# Recognition of programmed cell death protein 5 by a minibinder

The target is programmed cell death protein 5, an animal protein associated with apoptosis. Its binding site is a largely helical patch where hydrophobic side chains lie among basic ones. All structures and binding effects described here are computed, not measured.

Target sequence: MADDELEAIRAKRMAELQQQMGGGEASQHREQQEEMKRRESEMKNQMLSQILDQQARARLNSIALVKPEKAKMVEGMLIQMASKGQLGGKIGDAQLVSMV

Starting binder, 76 residues: SDPAIQEILDAFKKPPFKRHRKVFLKIAGDNELAQKTFKLHIEVFEDLLKEAGGDDEELKEHIKVHKKGLKILQAQ

Initially, binder helix 3 lies along target A58 to K70, with acidic residues facing target R59 and K70. Binder helix 2 meets target L65, helix 4 meets target V66, and loop residue D56 pairs with target K67. Each mutant is built on and compared with the baseline, the best design so far.

## Helix 3 and its flanks

Modeling suggests that, upon R19E+V23I+V44I+F45R, the binder loses much of its affinity. No reliable complex emerges. In the baseline, binder V44 packs against target R59, S62 and I63, and binder F45 against target V66. Extra bulk at 44 and a charge at 45 may disturb this center, although the helix 2 mutations could also contribute.

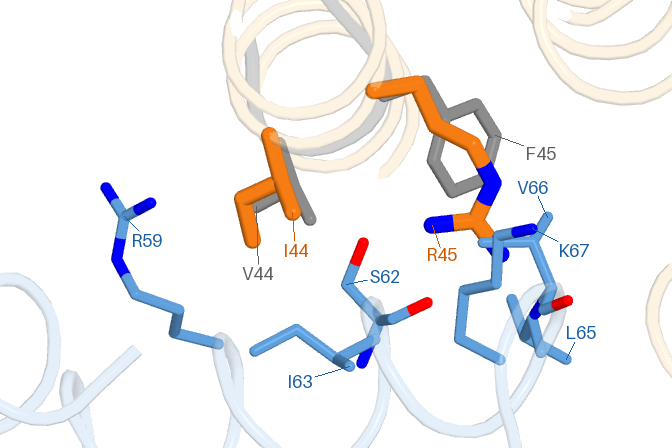
V44I and F45R overlaid on the baseline pose near target R59, S62, I63 and V66, with old side chains gray, new ones orange and target residues blue. Each close-up shows one of several predicted models, with close polar atoms joined by dashes; the text counts only contacts that most of the models share.

G29D+D30N+E51Q+A52D improves predicted binding and becomes the baseline. Binder Q51 trades the glutamate's salt bridge with target K70 for hydrogen bonds to that lysine and the backbone of target V100. Binder D52 forms a salt bridge with target K67, where alanine made no steady contact. With positions 29 and 30 off the interface, the gain plausibly comes from relocating the acid while keeping a polar group at 51.

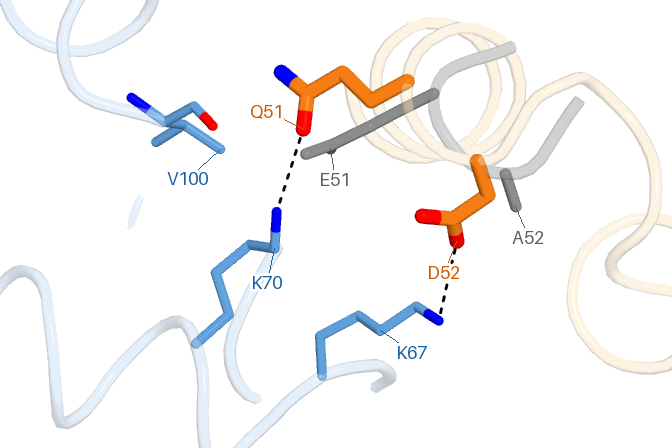
E51Q and A52D with target K67, K70 and V100.

The H20L+L40S+F45L+Q51F mutant is predicted to be a far weaker binder. Binder L20 and L45 still reach target L65 and V66, but S40 loses target A58. Binder F51 packs against target V97, yet its ring cannot make the glutamine's hydrogen bonds. The salt bridges from binder E43 and D52 also vanish, suggesting that the new hydrophobic contact cannot repay the polar losses.

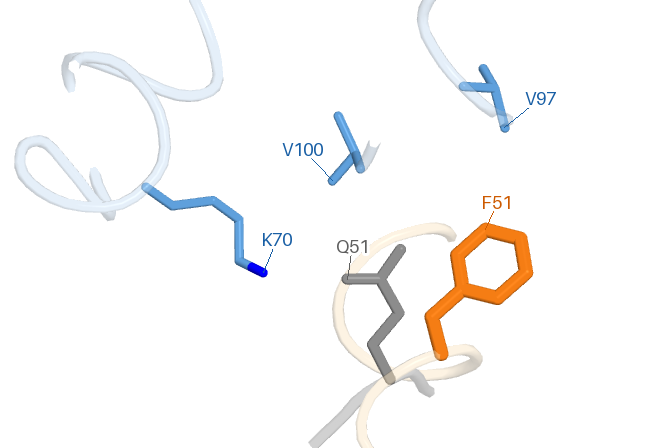
Q51F with target K70, V97 and V100.

With R19Q+L40K+H41F+L48I, modeled affinity falls. Binder K40 gains a salt bridge to target D93 but approaches the like-charged target R59. Binder F41 keeps the histidine's packing without its hydrogen bond to target S62, and I48 touches target K67 in place of K70. Binder Q51 loses its hydrogen bonds too, so several small disturbances may add up.

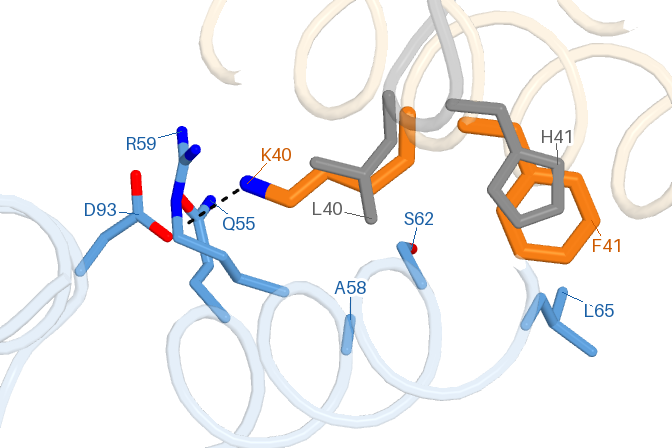
L40K and H41F with target A58, R59, S62, L65 and D93.

## Around target L65 and V66

What F12L+H20Q+H62S+Q74K does to predicted binding is strengthen it, and all four mutations are carried forward. Binder Q20 packs against target L65 as the histidine did, and binder R19 and V23 now join it. Binder S62 only grazes target V66, where the histidine packed, while positions 12 and 74 make no steady contact. Closer seating of helix 2 may outweigh that loss and the loss of binder H41's hydrogen bond.

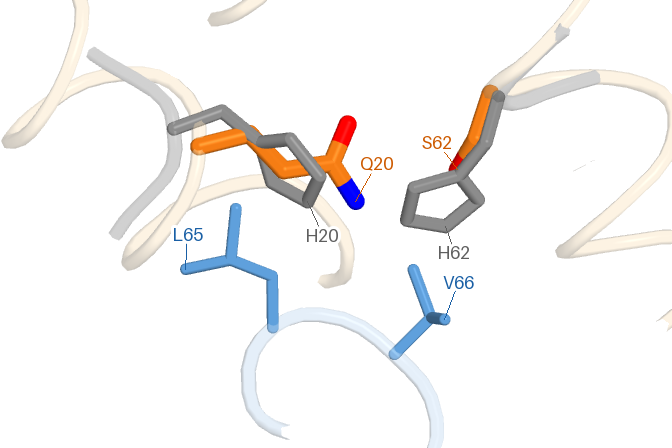
Binder H20Q and H62S with target L65 and V66.

The R19E+L40N+D47N+L48M mutant is expected to bind far more weakly. Baseline R19 hydrogen-bonds to the backbone of target L65, which glutamate, lacking a side-chain donor, hardly reaches. Binder N47 gives up the salt bridge to target R59, and Q51 loses its hydrogen bonds. New contacts from binder N40 to target S62 and binder M48 to target V66 and K67 apparently do not compensate.

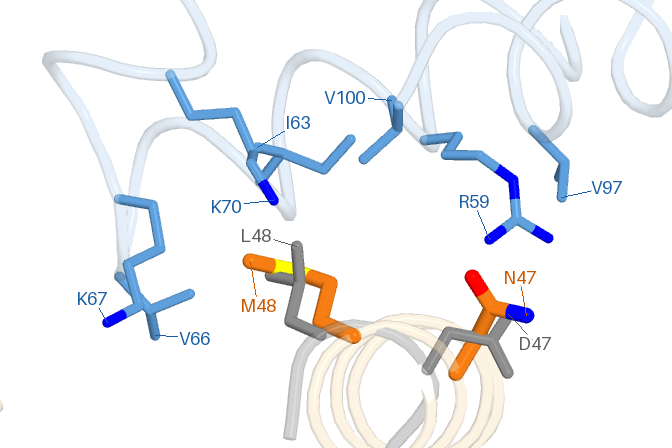
L48M and D47N with target R59, I63, V66, K67 and K70.

Modeling indicates a large loss of affinity upon R19F+Q20W+V44D+D47E, with no trustworthy arrangement of the two chains. Bulky rings replace the binder's polar residues beside target L65, removing the arginine's hydrogen bond. Binder D44 would put a carboxylate where valine packs against target I63, and burying a charge is generally costly.

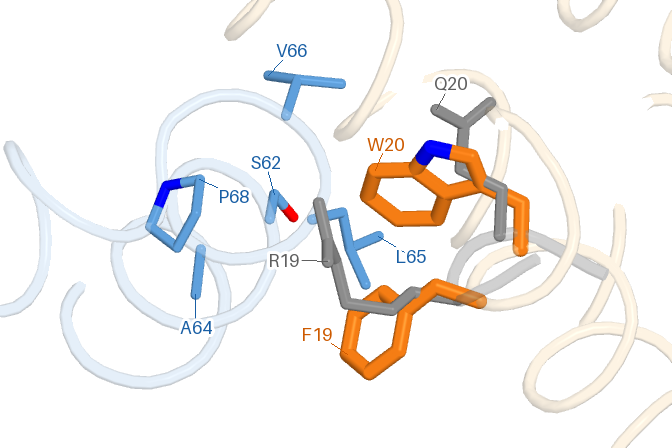
R19F and Q20W overlaid on the baseline pose near target A64, L65, V66 and P68.

## The middle of helix 3 and its neighbors

Q20I+V44I+D47P+Q51E sharply reduces predicted binding. Binder I20 retains target L65, but I44, though larger than valine, loses target I63. Binder P47 abandons the salt bridge to target R59 and, having no backbone amide hydrogen, may distort the helix. Binder E51 loses the glutamine's hydrogen bonds without regaining the starting design's salt bridge.

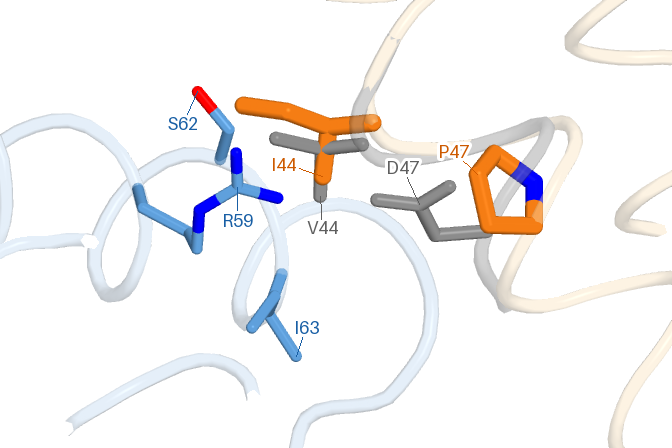
V44I and D47P with target R59, S62 and I63.

Set against the baseline, R19K+V44M+F45S+L59R is computed to be a much weaker binder, and its placement is uncertain. Binder F45 and L59 normally cover target V66; serine supplies little surface for this, and arginine brings a charge. Binder M44 also replaces a compact side chain with a long, flexible one. The hydrophobic center probably suffers on several sides.

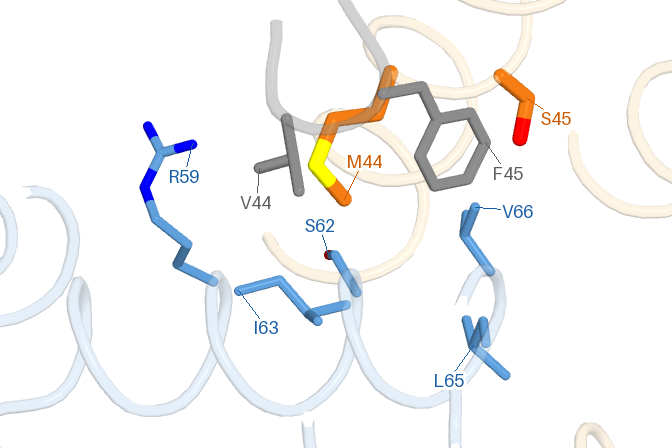
V44M and F45S with target R59, S62, I63, L65 and V66.

## The polar rim at target K67 and K70

Upon R19Q+D52V+D56S+L59W, predicted affinity drops steeply and no dependable binding mode is found. Binder D52 and D56 both pair with target K67 in the baseline, and neither valine nor serine can form a salt bridge. Binder Q19 has less reach than arginine, while W59 may crowd target V66.

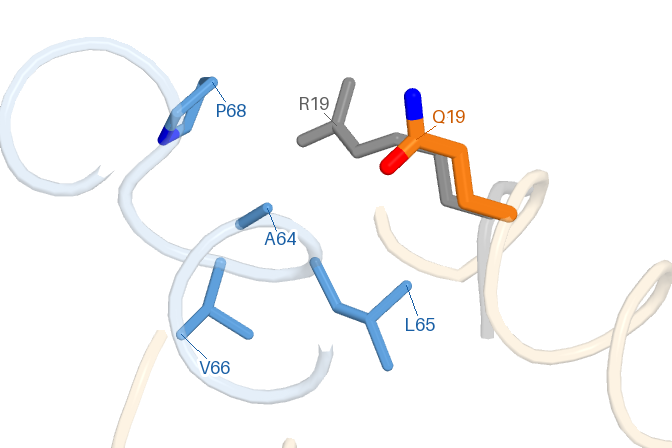
R19Q overlaid on the baseline pose near target A64, L65, V66 and P68.

The predicted effect of H41K+D47K+Q51R+D52E is to weaken binding greatly, leaving the complex poorly defined. Binder K47 would face target R59, the aspartate's former partner, and binder R51 would face target K70. With K41 adding further positive charge, repulsion is a likely cause. The conservative D52E cannot be judged in this company.

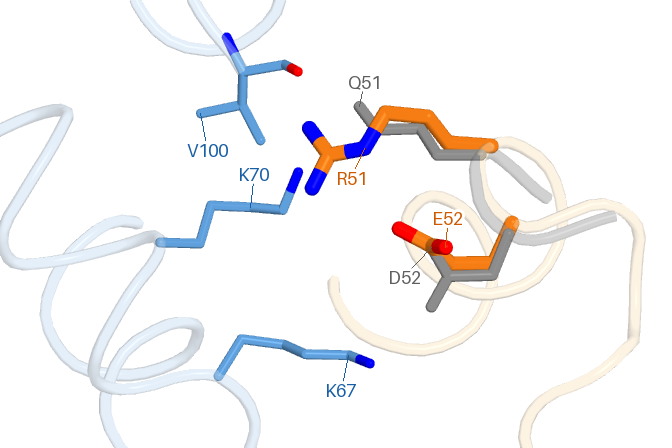
Q51R and D52E overlaid on the baseline pose near target K67, K70 and V100.

## Along the face of helix 3

The V44N+F45W+D47E+L48F mutant is a far weaker binder in the model, and it sits differently on the target. Binder N44 and W45 both hydrogen-bond to target S62, and binder E47 keeps the salt bridge to target R59. However, neither N44 nor F48 touches target I63, which both predecessors did. The larger rings may displace the helix, costing more than the new hydrogen bonds return.

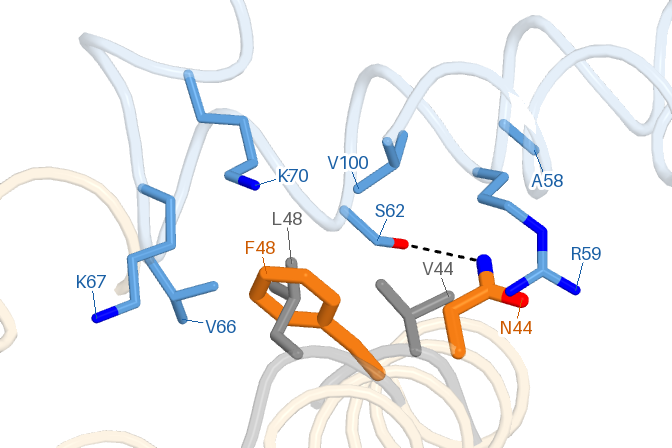
L48F and V44N with target R59, S62, V66, K67, K70 and V100.

Modeling suggests that, upon P3E+Q20A+A28K+L40R, the binder retains about the same affinity, and the baseline stays. Binder R40 exchanges packing on target A58 for a hydrogen bond to the backbone of target Q55 and a salt bridge to target D93, though it nears target R59. Binder A20 and V23 slip from target L65, while R19 gains contacts with target A64 and P68. Positions 3 and 28 lie off the interface, and the gains and losses appear to cancel.

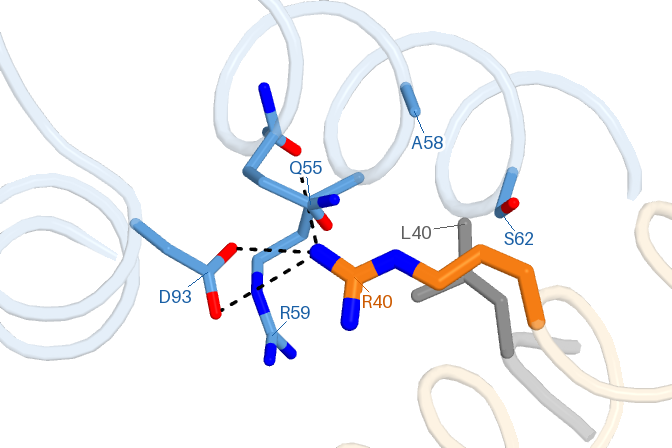
L40R with target Q55, A58, R59 and D93.

D2N+A11G+P16H+E43R improves predicted binding and is adopted as the baseline. Only position 43 faces the target, where the glutamate paired with target R59 but lay near the acidic target D93. Arginine removes both interactions and sits close to R59 itself, so local charges do not readily explain the gain. Elsewhere, binder R19 adds a hydrogen bond to the backbone of target A64 and packs against target P68, while binder Q51 moves its hydrogen bonding to the backbone of target V97. No single mutation can be credited.

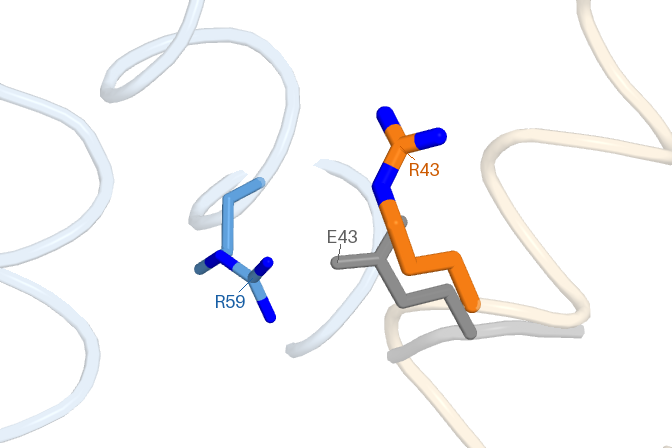
Binder E43R with target R59.

The Q20Y+F45R+L48N+D56E mutant is expected to bind much more weakly, and the model cannot place it with confidence. Baseline F45 packs against target S62 and V66, and baseline L48 against target I63. Charged or polar replacements probably suit this surface poorly, whatever Y20 and E56 contribute.

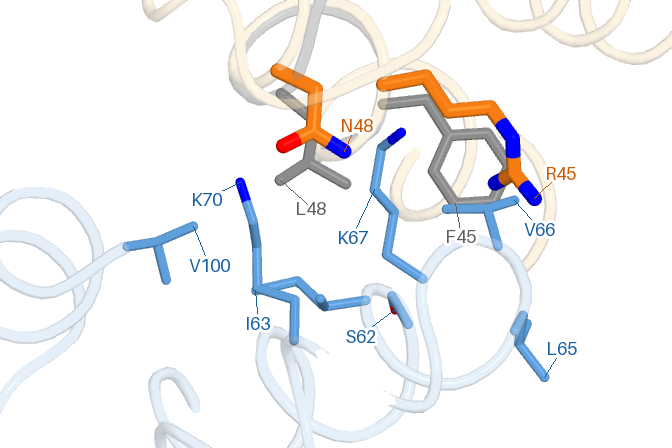
L48N and F45R overlaid on the baseline pose near target S62, I63 and V66.

With H41K+R43Q+V44Q+D47P, computed affinity falls heavily and no convincing complex forms. Binder Q43 removes a like charge beside target R59, but P47 removes the salt bridge to it and may bend the helix. Binder K41 and Q44 put long polar side chains where histidine meets target L65 and valine meets target R59 and S62.

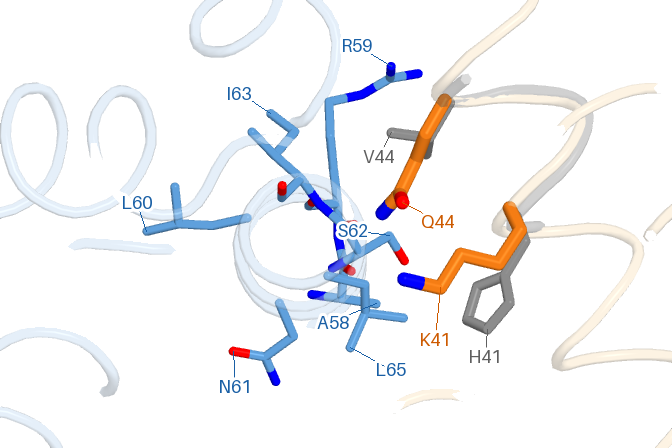
V44Q and H41K overlaid on the baseline pose near target R59, S62, I63 and L65.

## Helices 2 and 4 beside the target ridge

R19L+Q20L+L48Q+S62E greatly reduces predicted binding and shifts the binder's position. Binder L19 still packs against target L65 but cannot make the arginine's backbone hydrogen bonds. Binder L20 only brushes target L65, and Q48 scarcely reaches target I63. Although binder E62 gains contact with target V66, the result suggests that hydrophobicity at 19 and 20 is no substitute for the baseline's fit.

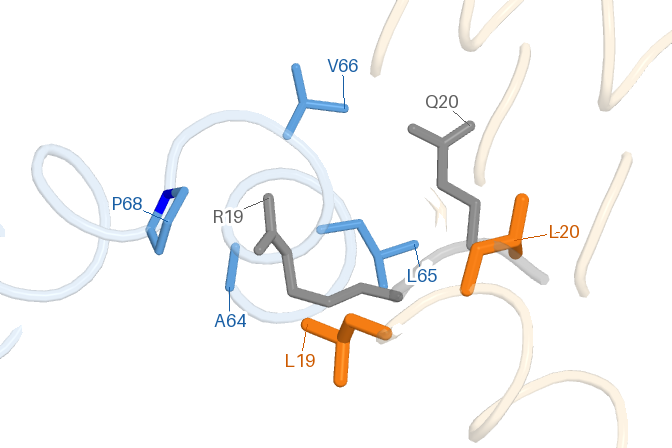
R19L and Q20L with target A64, L65, V66 and P68.

Relative to the baseline, R19V+H41S+D47E+L59Q is predicted to be a far weaker binder, with no well-defined orientation. Binder V19 cannot hydrogen-bond to the backbone of target A64 and L65. Binder S41 offers less surface to target L65, and Q59 puts a polar group against target V66. Binder E47 preserves its charge, so it need not be the cause.

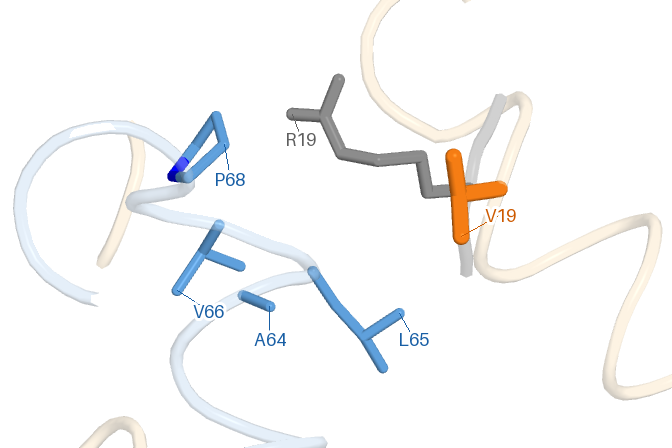
R19V overlaid on the baseline pose near target A64, L65, V66 and P68.

## What the site asks of a binder

The best design combines G29D+D30N+E51Q+A52D, F12L+H20Q+H62S+Q74K and D2N+A11G+P16H+E43R. It is predicted to bind far better than the starting design, with a confidently modeled interface.

Final binder: SNPAIQEILDGLKKPHFKRQRKVFLKIADNNELAQKTFKLHIRVFEDLLKQDGGDDEELKESIKVHKKGLKILKAQ

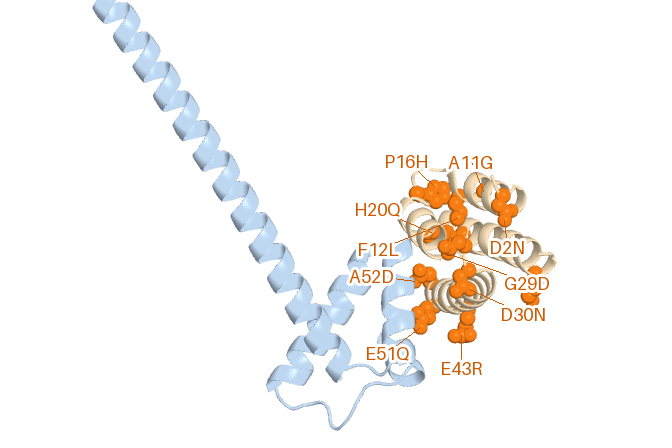
The final complex, with the target pale blue, the binder pale orange and side chains that differ from the start as orange spheres.

Because mutations come in groups, preferences at single positions remain inferences. The predictions favor a closely fitted hydrophobic center: compact binder V44 against target R59 and S62, L48 against target I63, and F45 and L59 over target V66. Binder H41, V23 and Q20 surround target L65. Binder R19, long and rich in donors, reaches the backbone of target A64 and L65, and every mutant that replaces it fares worse.

At the rim, the predictions favor aspartates at binder 47, 52 and 56, with 47 facing target R59 and the others facing target K67, and 52 also reaching K70. Binder 51 is best served by a neutral amide near the backbone of target V97 and V100. There is more latitude at binder 40 and 43, where arginine can be tolerated, and at 62, where a small serine suffices.

The models argue against charged, polar or oversized replacements in the center, proline within helix 3, and removal or reversal of the rim aspartates' charge.